Biochemist: The starting design is an antibody Fv against the 16S rRNA methyltransferase RsmD from Aquificota.

The target sequence is: MKVVGGKYRGRPIKSMPKREDTKLLRPTTERVKESVFSILNNYLEGTKFLDLFAGTGSIGIEALSRGAERVVFVESDRRFCKLIRENLQKLGIPKEKYEIICDDYTKALKKLSRRGEVFDFIYADPPYEKGYYTRVVNMVKNLGLLDRDGLLILEEPKKNPFIPEDEEWLVEKRNYGTTTVSFINFHPEEE

The Fv, numbered sequentially along each chain, is: VH: QVQLQQSGPGLVKPSQTLSLTCAISGDSIDSPRVGWNWIRQSPSRGLEWLGRISAGPGRRNDYALSVKSRITINPDTSKNQFSLQLNSVTPEDTAVYYCAREDRQLRHALDIWGQGTLVTVSS VL: DIQMTQSPSSLSASVGDRVTITCRASQTVFFPLAWYQQKPGKAPKLLIYAINNLYSGVPSRFSGSGSGTDFTLTISSLQPEDFATYYCQQSYYRFTFGQGTKVEIK

Predicted complex (target, then binder):
Amino acid sequence: MKVVGGKYRGRPIKSMPKREDTKLLRPTTERVKESVFSILNNYLEGTKFLDLFAGTGSIGIEALSRGAERVVFVESDRRFCKLIRENLQKLGIPKEKYEIICDDYTKALKKLSRRGEVFDFIYADPPYEKGYYTRVVNMVKNLGLLDRDGLLILEEPKKNPFIPEDEEWLVEKRNYGTTTVSFINFHPEEE
Amino acid sequence: QVQLQQSGPGLVKPSQTLSLTCAISGDSIDSPRVGWNWIRQSPSRGLEWLGRISAGPGRRNDYALSVKSRITINPDTSKNQFSLQLNSVTPEDTAVYYCAREDRQLRHALDIWGQGTLVTVSS
Amino acid sequence: DIQMTQSPSSLSASVGDRVTITCRASQTVFFPLAWYQQKPGKAPKLLIYAINNLYSGVPSRFSGSGSGTDFTLTISSLQPEDFATYYCQQSYYRFTFGQGTKVEIK
């Protein structure tokens, strides 16, 4: 996988073999990344970005490449945490621009809230089969982690889409084959 | 150095439209991460936020509920300024009106204020 | 909307005094909480943003604290130029100001 745009465009991002079986590949991942970051565009410059369920760090690294001031990566698997660090180091990204929290997402979100951290963008790609979406949305809202003008970006399966408690929170929804990406803000536009 | 310069009439008759302009120097109305606000102040109500505009994909234009049916805030990109229009004014709309810049990195605090314009609503 | 209630509405103090002003929100406002100083005939000036961050050029005798619904502005040693009215303001949802606290010379 490669950085699609910005400062590190074209640079490789090392990944783990997800499975030797190709049916576990996510063929729309680069397409989803390109589309999401096209929507975010120039508004990443100088922002704080949270890559929740970070995996290889591809999403958070793309945000850094496009001008995010700081990215926090949350990943519970220690092998992926090491991989995120390796990718950041190989790209020469300054240490002050990122933090890796190698922990369960609920503990990480609470830690970030206790520090007073607020993010302009939060990206979440939780496991499809575990129904994490409602908990992520509720914790982000109730812990005050999203800026009032910010976007919570959820990558979810198309067949069982997340429906927010308040449908006005849904700013935008995009479909990519079997994947849907929802853009959420808790203070919807009133015009 | 960012500065906000207000202009507009100081006397408006009841039922007419209050109209003010805020000119921006040292910054751009299209700057990402900032919002542009109108606030008013009177002895009876103190500081009262009226509304805001901003740019960006998470952009939010908000108006205070007390004036939402009567207020419009518009950018003018070519003049690097923004305006306030408040329709159907009454003497209760008499106040000093301020424009102010909101900075997202300051968690939306209002860091630069215009000089203020007293608007009197009277026959 | 989120109501912001300041205490006290006014106070009298002497130069050198520690002054504490409180602000209570009707619901949680998280971090976008600011304090302003205003002198007669002038626009408000930002002192503190995001609860406890000192704005550029503001003297270090000013500090902010609090969380949830309860917030405090402290002036550690009052100076002659600090006699003014102070406002808290939340910018989490539809910006609202406190009613103000007038600090007067005793």

How does it sit?

Structural biologist: The structures here are computed, so every binding effect drawn from them is a prediction, not a measurement. Heavy-chain P57 rests on a hydrophobic patch formed by target Y43, F121 and L151. Heavy-chain R104 pairs with target D120 and D147, and heavy-chain H108 lies against D147, R148 and D149. Light-chain F30 covers target N142, L143 and G144, while light-chain Y92 and Y93 meet target H187.

Biochemist: The first round pairs heavy-chain R33K with light-chain R94H. What happens?

Structural biologist: The predicted effect is neutral, so the starting design stays the baseline. Heavy-chain position 33 only grazes the target either way. Light-chain H94 gives up the salt bridge to target E190 and makes a backbone hydrogen bond to R148, which suggests that bridge is dispensable.

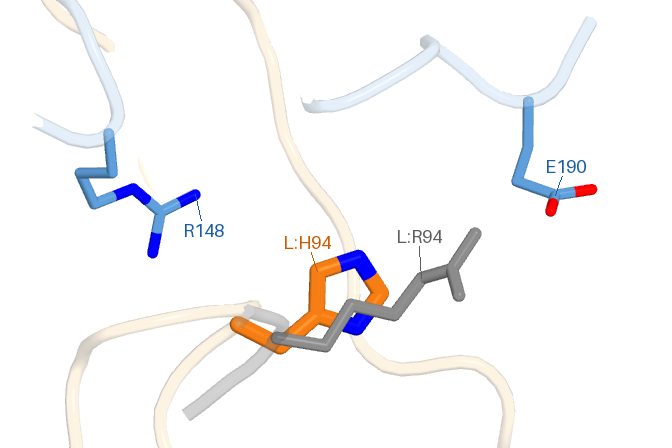
Light-chain R94H near target R148 and E190, with the old side chain gray, the new one orange and target residues blue. Only one of the repeated predictions is pictured each time, with dashes for its possible hydrogen bonds; the text follows the consensus of the predictions, so the two can differ.

Biochemist: What about heavy-chain R52K and R104S with light-chain Y93R and F95R?

Structural biologist: That design underperforms badly in silico and is dropped. It has no reliable placement, so there are no new contacts to read. The original heavy-chain arginines paired with target aspartates, and the light-chain rings lay against target H187 and R148. Losing those, or adding positive charge near R148, could be responsible.

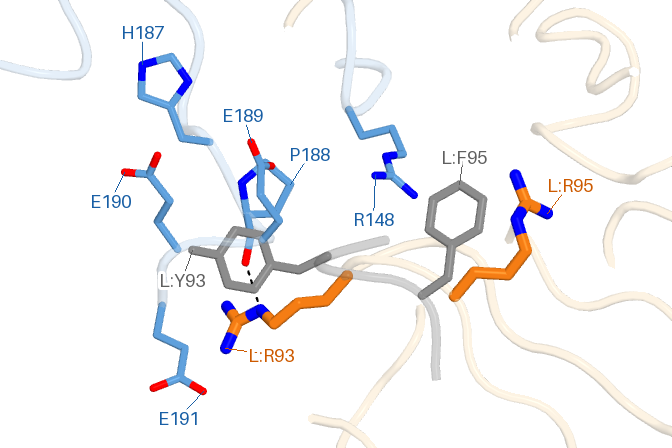
Light-chain Y93R and F95R, with target R148, H187 and E190.

Biochemist: And heavy-chain G56W by itself?

Structural biologist: It is predicted to bind more tightly and becomes the baseline. Glycine hardly reaches target Y43, whereas tryptophan lies against Y43, T47, D120 and F121 and hydrogen-bonds to the backbone of D149. The indole probably helps by covering unused surface while supplying a hydrogen-bond donor.

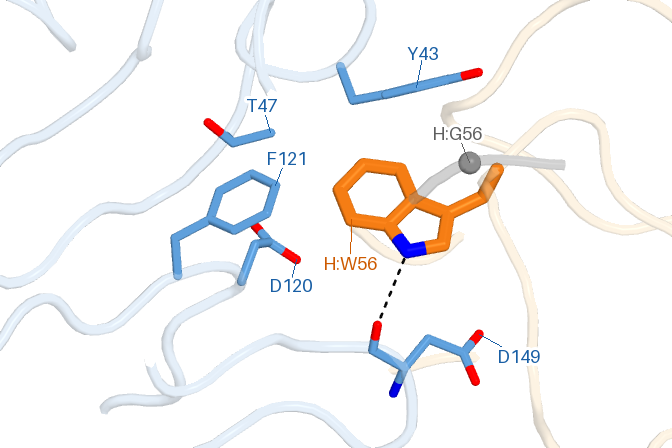
Heavy-chain G56W among target Y43, T47, D120, F121 and D149.

Biochemist: How do heavy-chain P57S and R104Y fare with light-chain F30K and Y92H?

Structural biologist: They are predicted to be very harmful, and the baseline stands. Heavy-chain S57 loses touch with target Y43, and Y104 trades the aspartate salt bridges for a hydrogen bond and contact with D149. Light-chain K30 holds only the backbone of target N142, and H92 leaves H187. Both hydrophobic cover and charge pairing shrink, so no single replacement can be blamed.

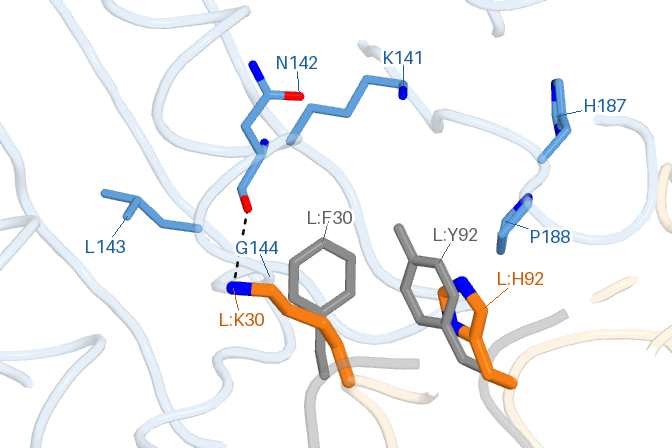
Light-chain F30K and Y92H, with target N142, L143, G144 and H187.

Biochemist: What comes of heavy-chain P57L with R60K?

Structural biologist: The pair outperforms the baseline in silico and is carried forward. With heavy-chain W56 present, proline reaches only target Y43, but leucine spans Y43, F121 and L151, as suits a greasy side chain. Heavy-chain K60 engages target E189, which arginine only brushed, and neighboring R59 gains salt bridges to D149 and E189. Either replacement could account for the gain.

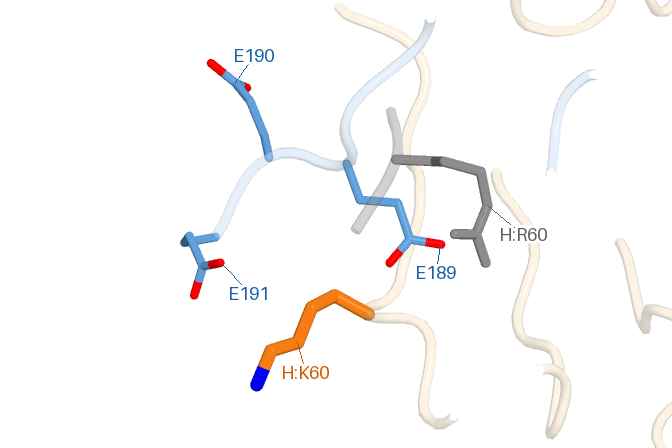
Heavy-chain R60K beside target E189, E190 and E191, with the old binder laid onto the new pose.

Biochemist: What does heavy-chain Q105R do?

Structural biologist: It makes no appreciable predicted difference and is not kept this round. Arginine retains the hydrogen bond to the target G46 backbone and adds a salt bridge to E69. Heavy-chain R59 loses its bridge to target E189, which may offset that.

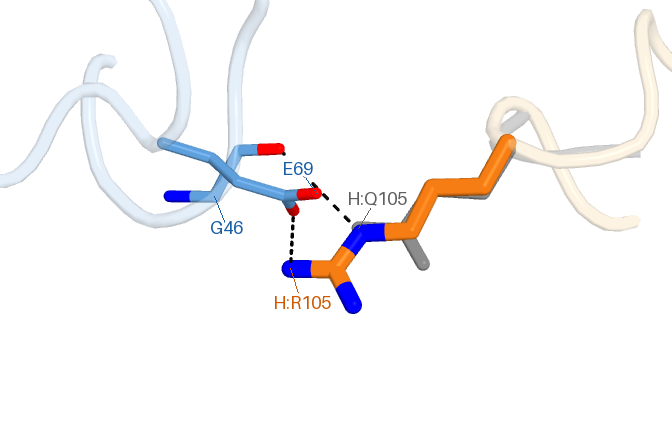
Heavy-chain Q105R near target G46 and E69.

Biochemist: And light-chain P32Y with Y55Q?

Structural biologist: They are predicted to be harmless, but the baseline stays. Light-chain Y32 lies against target R148 and bonds to its backbone, where proline had no stable contact. Position 55 stays clear of the target. Contacts elsewhere fall away, including light-chain F31 against target V118, perhaps canceling any benefit.

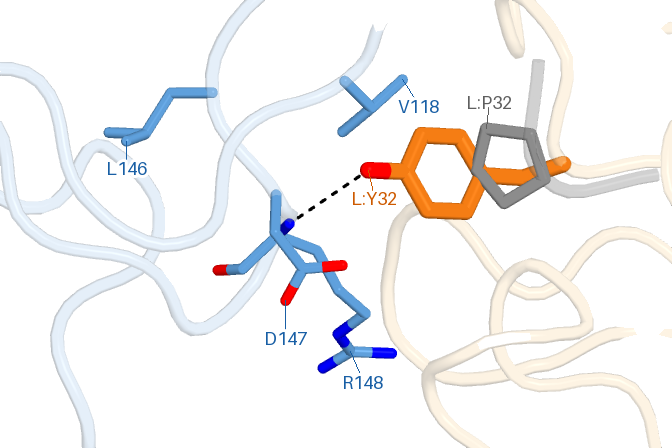
Light-chain P32Y, with target V118, D147 and R148.

Biochemist: How does light-chain Y92V do alone?

Structural biologist: It is predicted to bind more weakly and is discarded. Tyrosine lies against target H187, which the shorter valine scarcely reaches. Light-chain S91 and R94 also lose their backbone hydrogen bonds to target R148. The ring may both cover the histidine and steady its own loop.

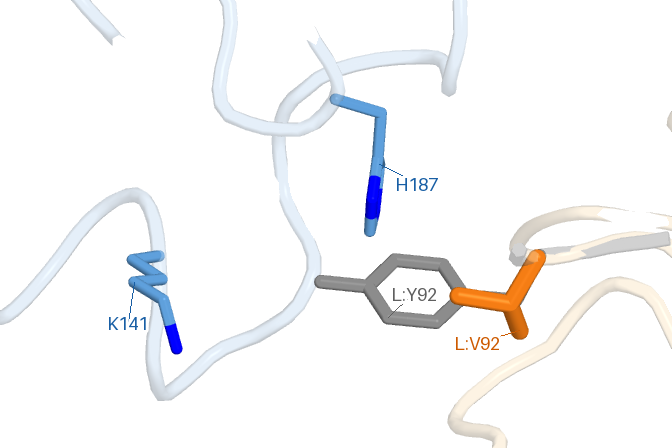
Light-chain Y92V, with target K141 and H187.

Biochemist: Take heavy-chain G58Q and N61L with light-chain S91M and Y93E.

Structural biologist: The result is level with the baseline in silico, so none is adopted. Both heavy-chain positions remain marginal. Light-chain M91 loses the backbone bond to target R148, though Y92 picks one up. Light-chain E93 leaves target H187 and sits near the like-charged E190. The contacts do not explain why this costs so little.

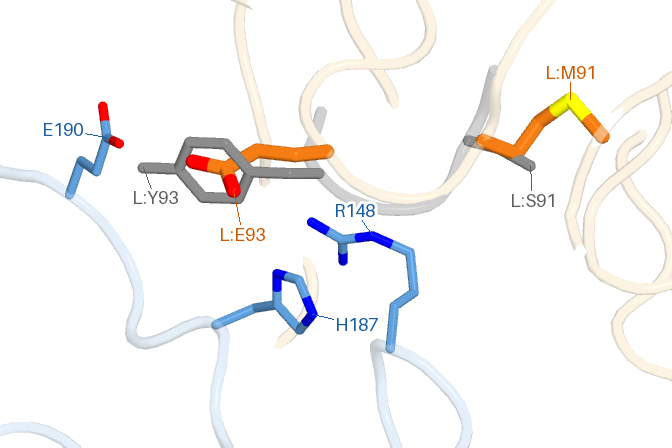
Light-chain Y93E and S91M, with target R148, H187 and E190.

Biochemist: What about heavy-chain Q105R and R107L with light-chain F31R and R94K?

Structural biologist: The predicted effect is positive, and this becomes the baseline. Heavy-chain R105 pairs with target E69 in place of the G46 bond. Heavy-chain L107 gives up salt bridges to target D120 and D147 but stays against V118, a natural partner for leucine. Light-chain R31 leaves target V118 and bonds to the G116 backbone, while K94 keeps the backbone bond to R148. Q105R was neutral alone, so the gain presumably needs at least one of the others.

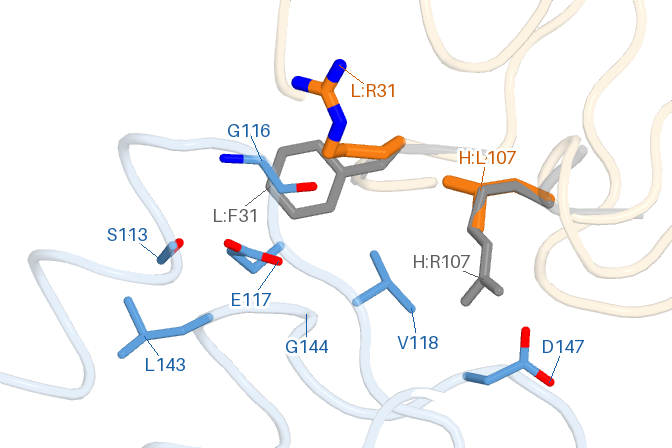
Light-chain F31R and heavy-chain R107L, with target G116, V118 and D147.

Biochemist: And heavy-chain W56F, L57V, G58F and R105E together?

Structural biologist: The predicted effect is about nil, and the baseline holds. Heavy-chain F56 keeps target Y43 and F121 but loses T47, D120 and the D149 hydrogen bond. V57 still spans the hydrophobic patch, and F58 trades a backbone bond to target Y43 for contact with I39, L151, E172 and F183. That extra burial may offset the smaller ring, as well as heavy-chain E105 facing the like charge of target E69.

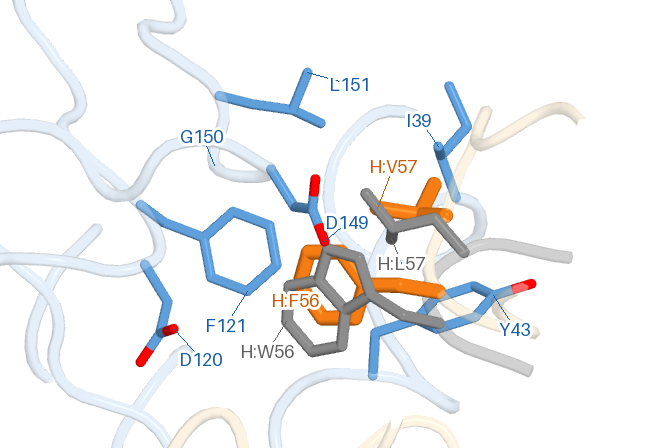
Heavy-chain W56F and L57V, with target Y43, D120, F121, D149 and L151.

Biochemist: How about heavy-chain L57A with light-chain F30I?

Structural biologist: That design is predicted to bind far more weakly and is set aside. Heavy-chain A57 keeps target Y43 but no longer reaches F121 or L151, and heavy-chain P32 and G58 lose hold of Y43. Light-chain I30 keeps target N142 but uncovers L143 and G144. Both sites lose cover, and either could drive the fall.

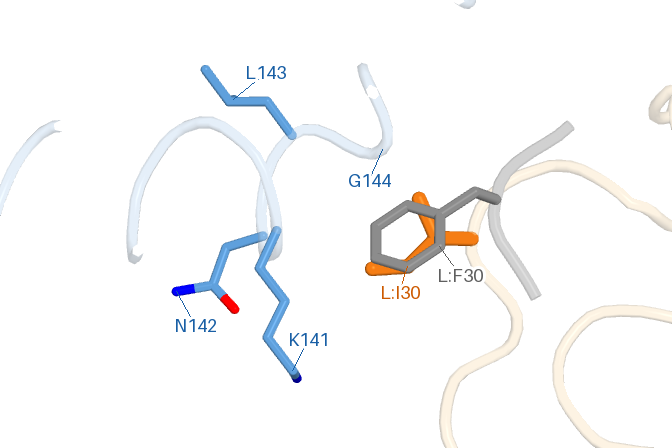
Light-chain F30I beside target N142, L143 and G144.

Biochemist: What does light-chain R31N do?

Structural biologist: It is predicted to be harmless, though arginine stays in the baseline. Asparagine drops the bond to the target G116 backbone while touching G116 and V118. That bond therefore seems optional.

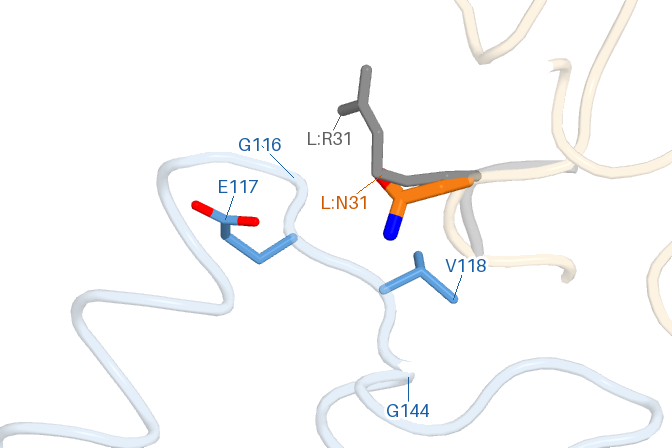
Light-chain R31N near target G116 and V118.

Biochemist: And heavy-chain A55F with light-chain F30H?

Structural biologist: They match the baseline in silico and are not retained. Heavy-chain position 55 only skims target Y43, even as phenylalanine. Light-chain H30 loses target L143 but still covers N142 and G144, so a flat ring may be enough there.

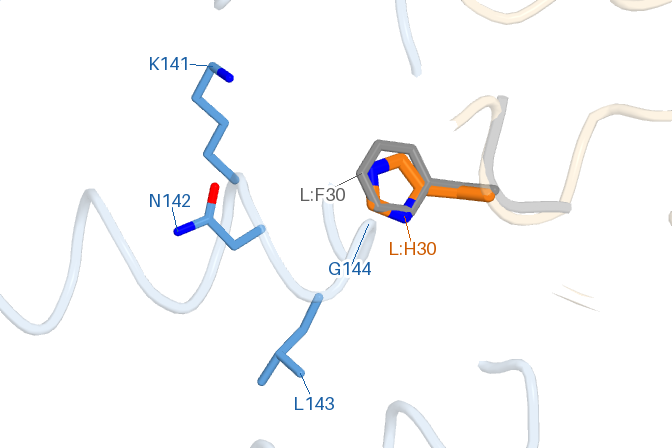
Light-chain F30H beside target N142, L143 and G144.

Biochemist: Which design is best overall?

Structural biologist: The one carrying heavy-chain G56W, P57L, R60K, Q105R and R107L with light-chain F31R and R94K. It far outperforms the start in silico, and its modeled interface is confident.

Its sequence is: VH: QVQLQQSGPGLVKPSQTLSLTCAISGDSIDSPRVGWNWIRQSPSRGLEWLGRISAWLGRKNDYALSVKSRITINPDTSKNQFSLQLNSVTPEDTAVYYCAREDRRLLHALDIWGQGTLVTVSS VL: DIQMTQSPSSLSASVGDRVTITCRASQTVFRPLAWYQQKPGKAPKLLIYAINNLYSGVPSRFSGSGSGTDFTLTISSLQPEDFATYYCQQSYYKFTFGQGTKVEIK

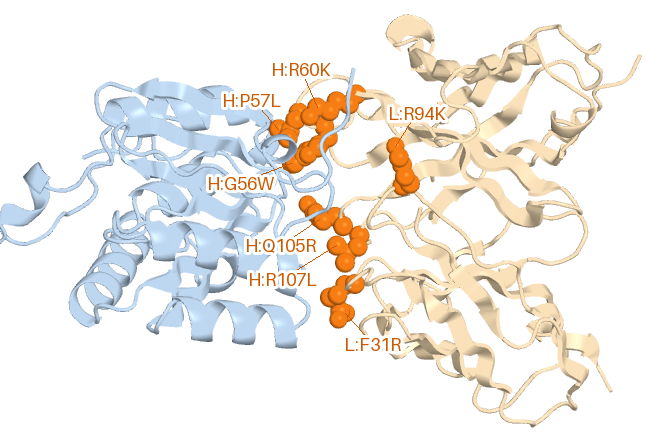
The whole final complex, with the target pale blue, the binder pale orange and side chains that differ from the start as orange spheres.

Biochemist: So what does this target want from a binder?

Structural biologist: The predictions favor hydrophobic cover over target Y43, F121 and L151, with a large aromatic at heavy-chain 56 and leucine, or perhaps valine, at 57. They also favor tyrosine at light-chain 92 against target H187. Positions 56 and 92 have the cleanest evidence, since each was changed alone.

More tentatively, they favor heavy-chain R104 beside target D120 and D147, and a flat ring at light-chain 30 over target N142 and G144. Heavy-chain H108 holds target D147 and R148 but is never varied. Heavy-chain 105 and light-chain 31 and 94 look tolerant, and an added salt bridge need not help.

The predictions argue against valine at light-chain 92. Serine or alanine at heavy-chain 57, loss of heavy-chain R104, and loss of the ring at light-chain 30 are also best avoided, although those appear only in combination with other replacements.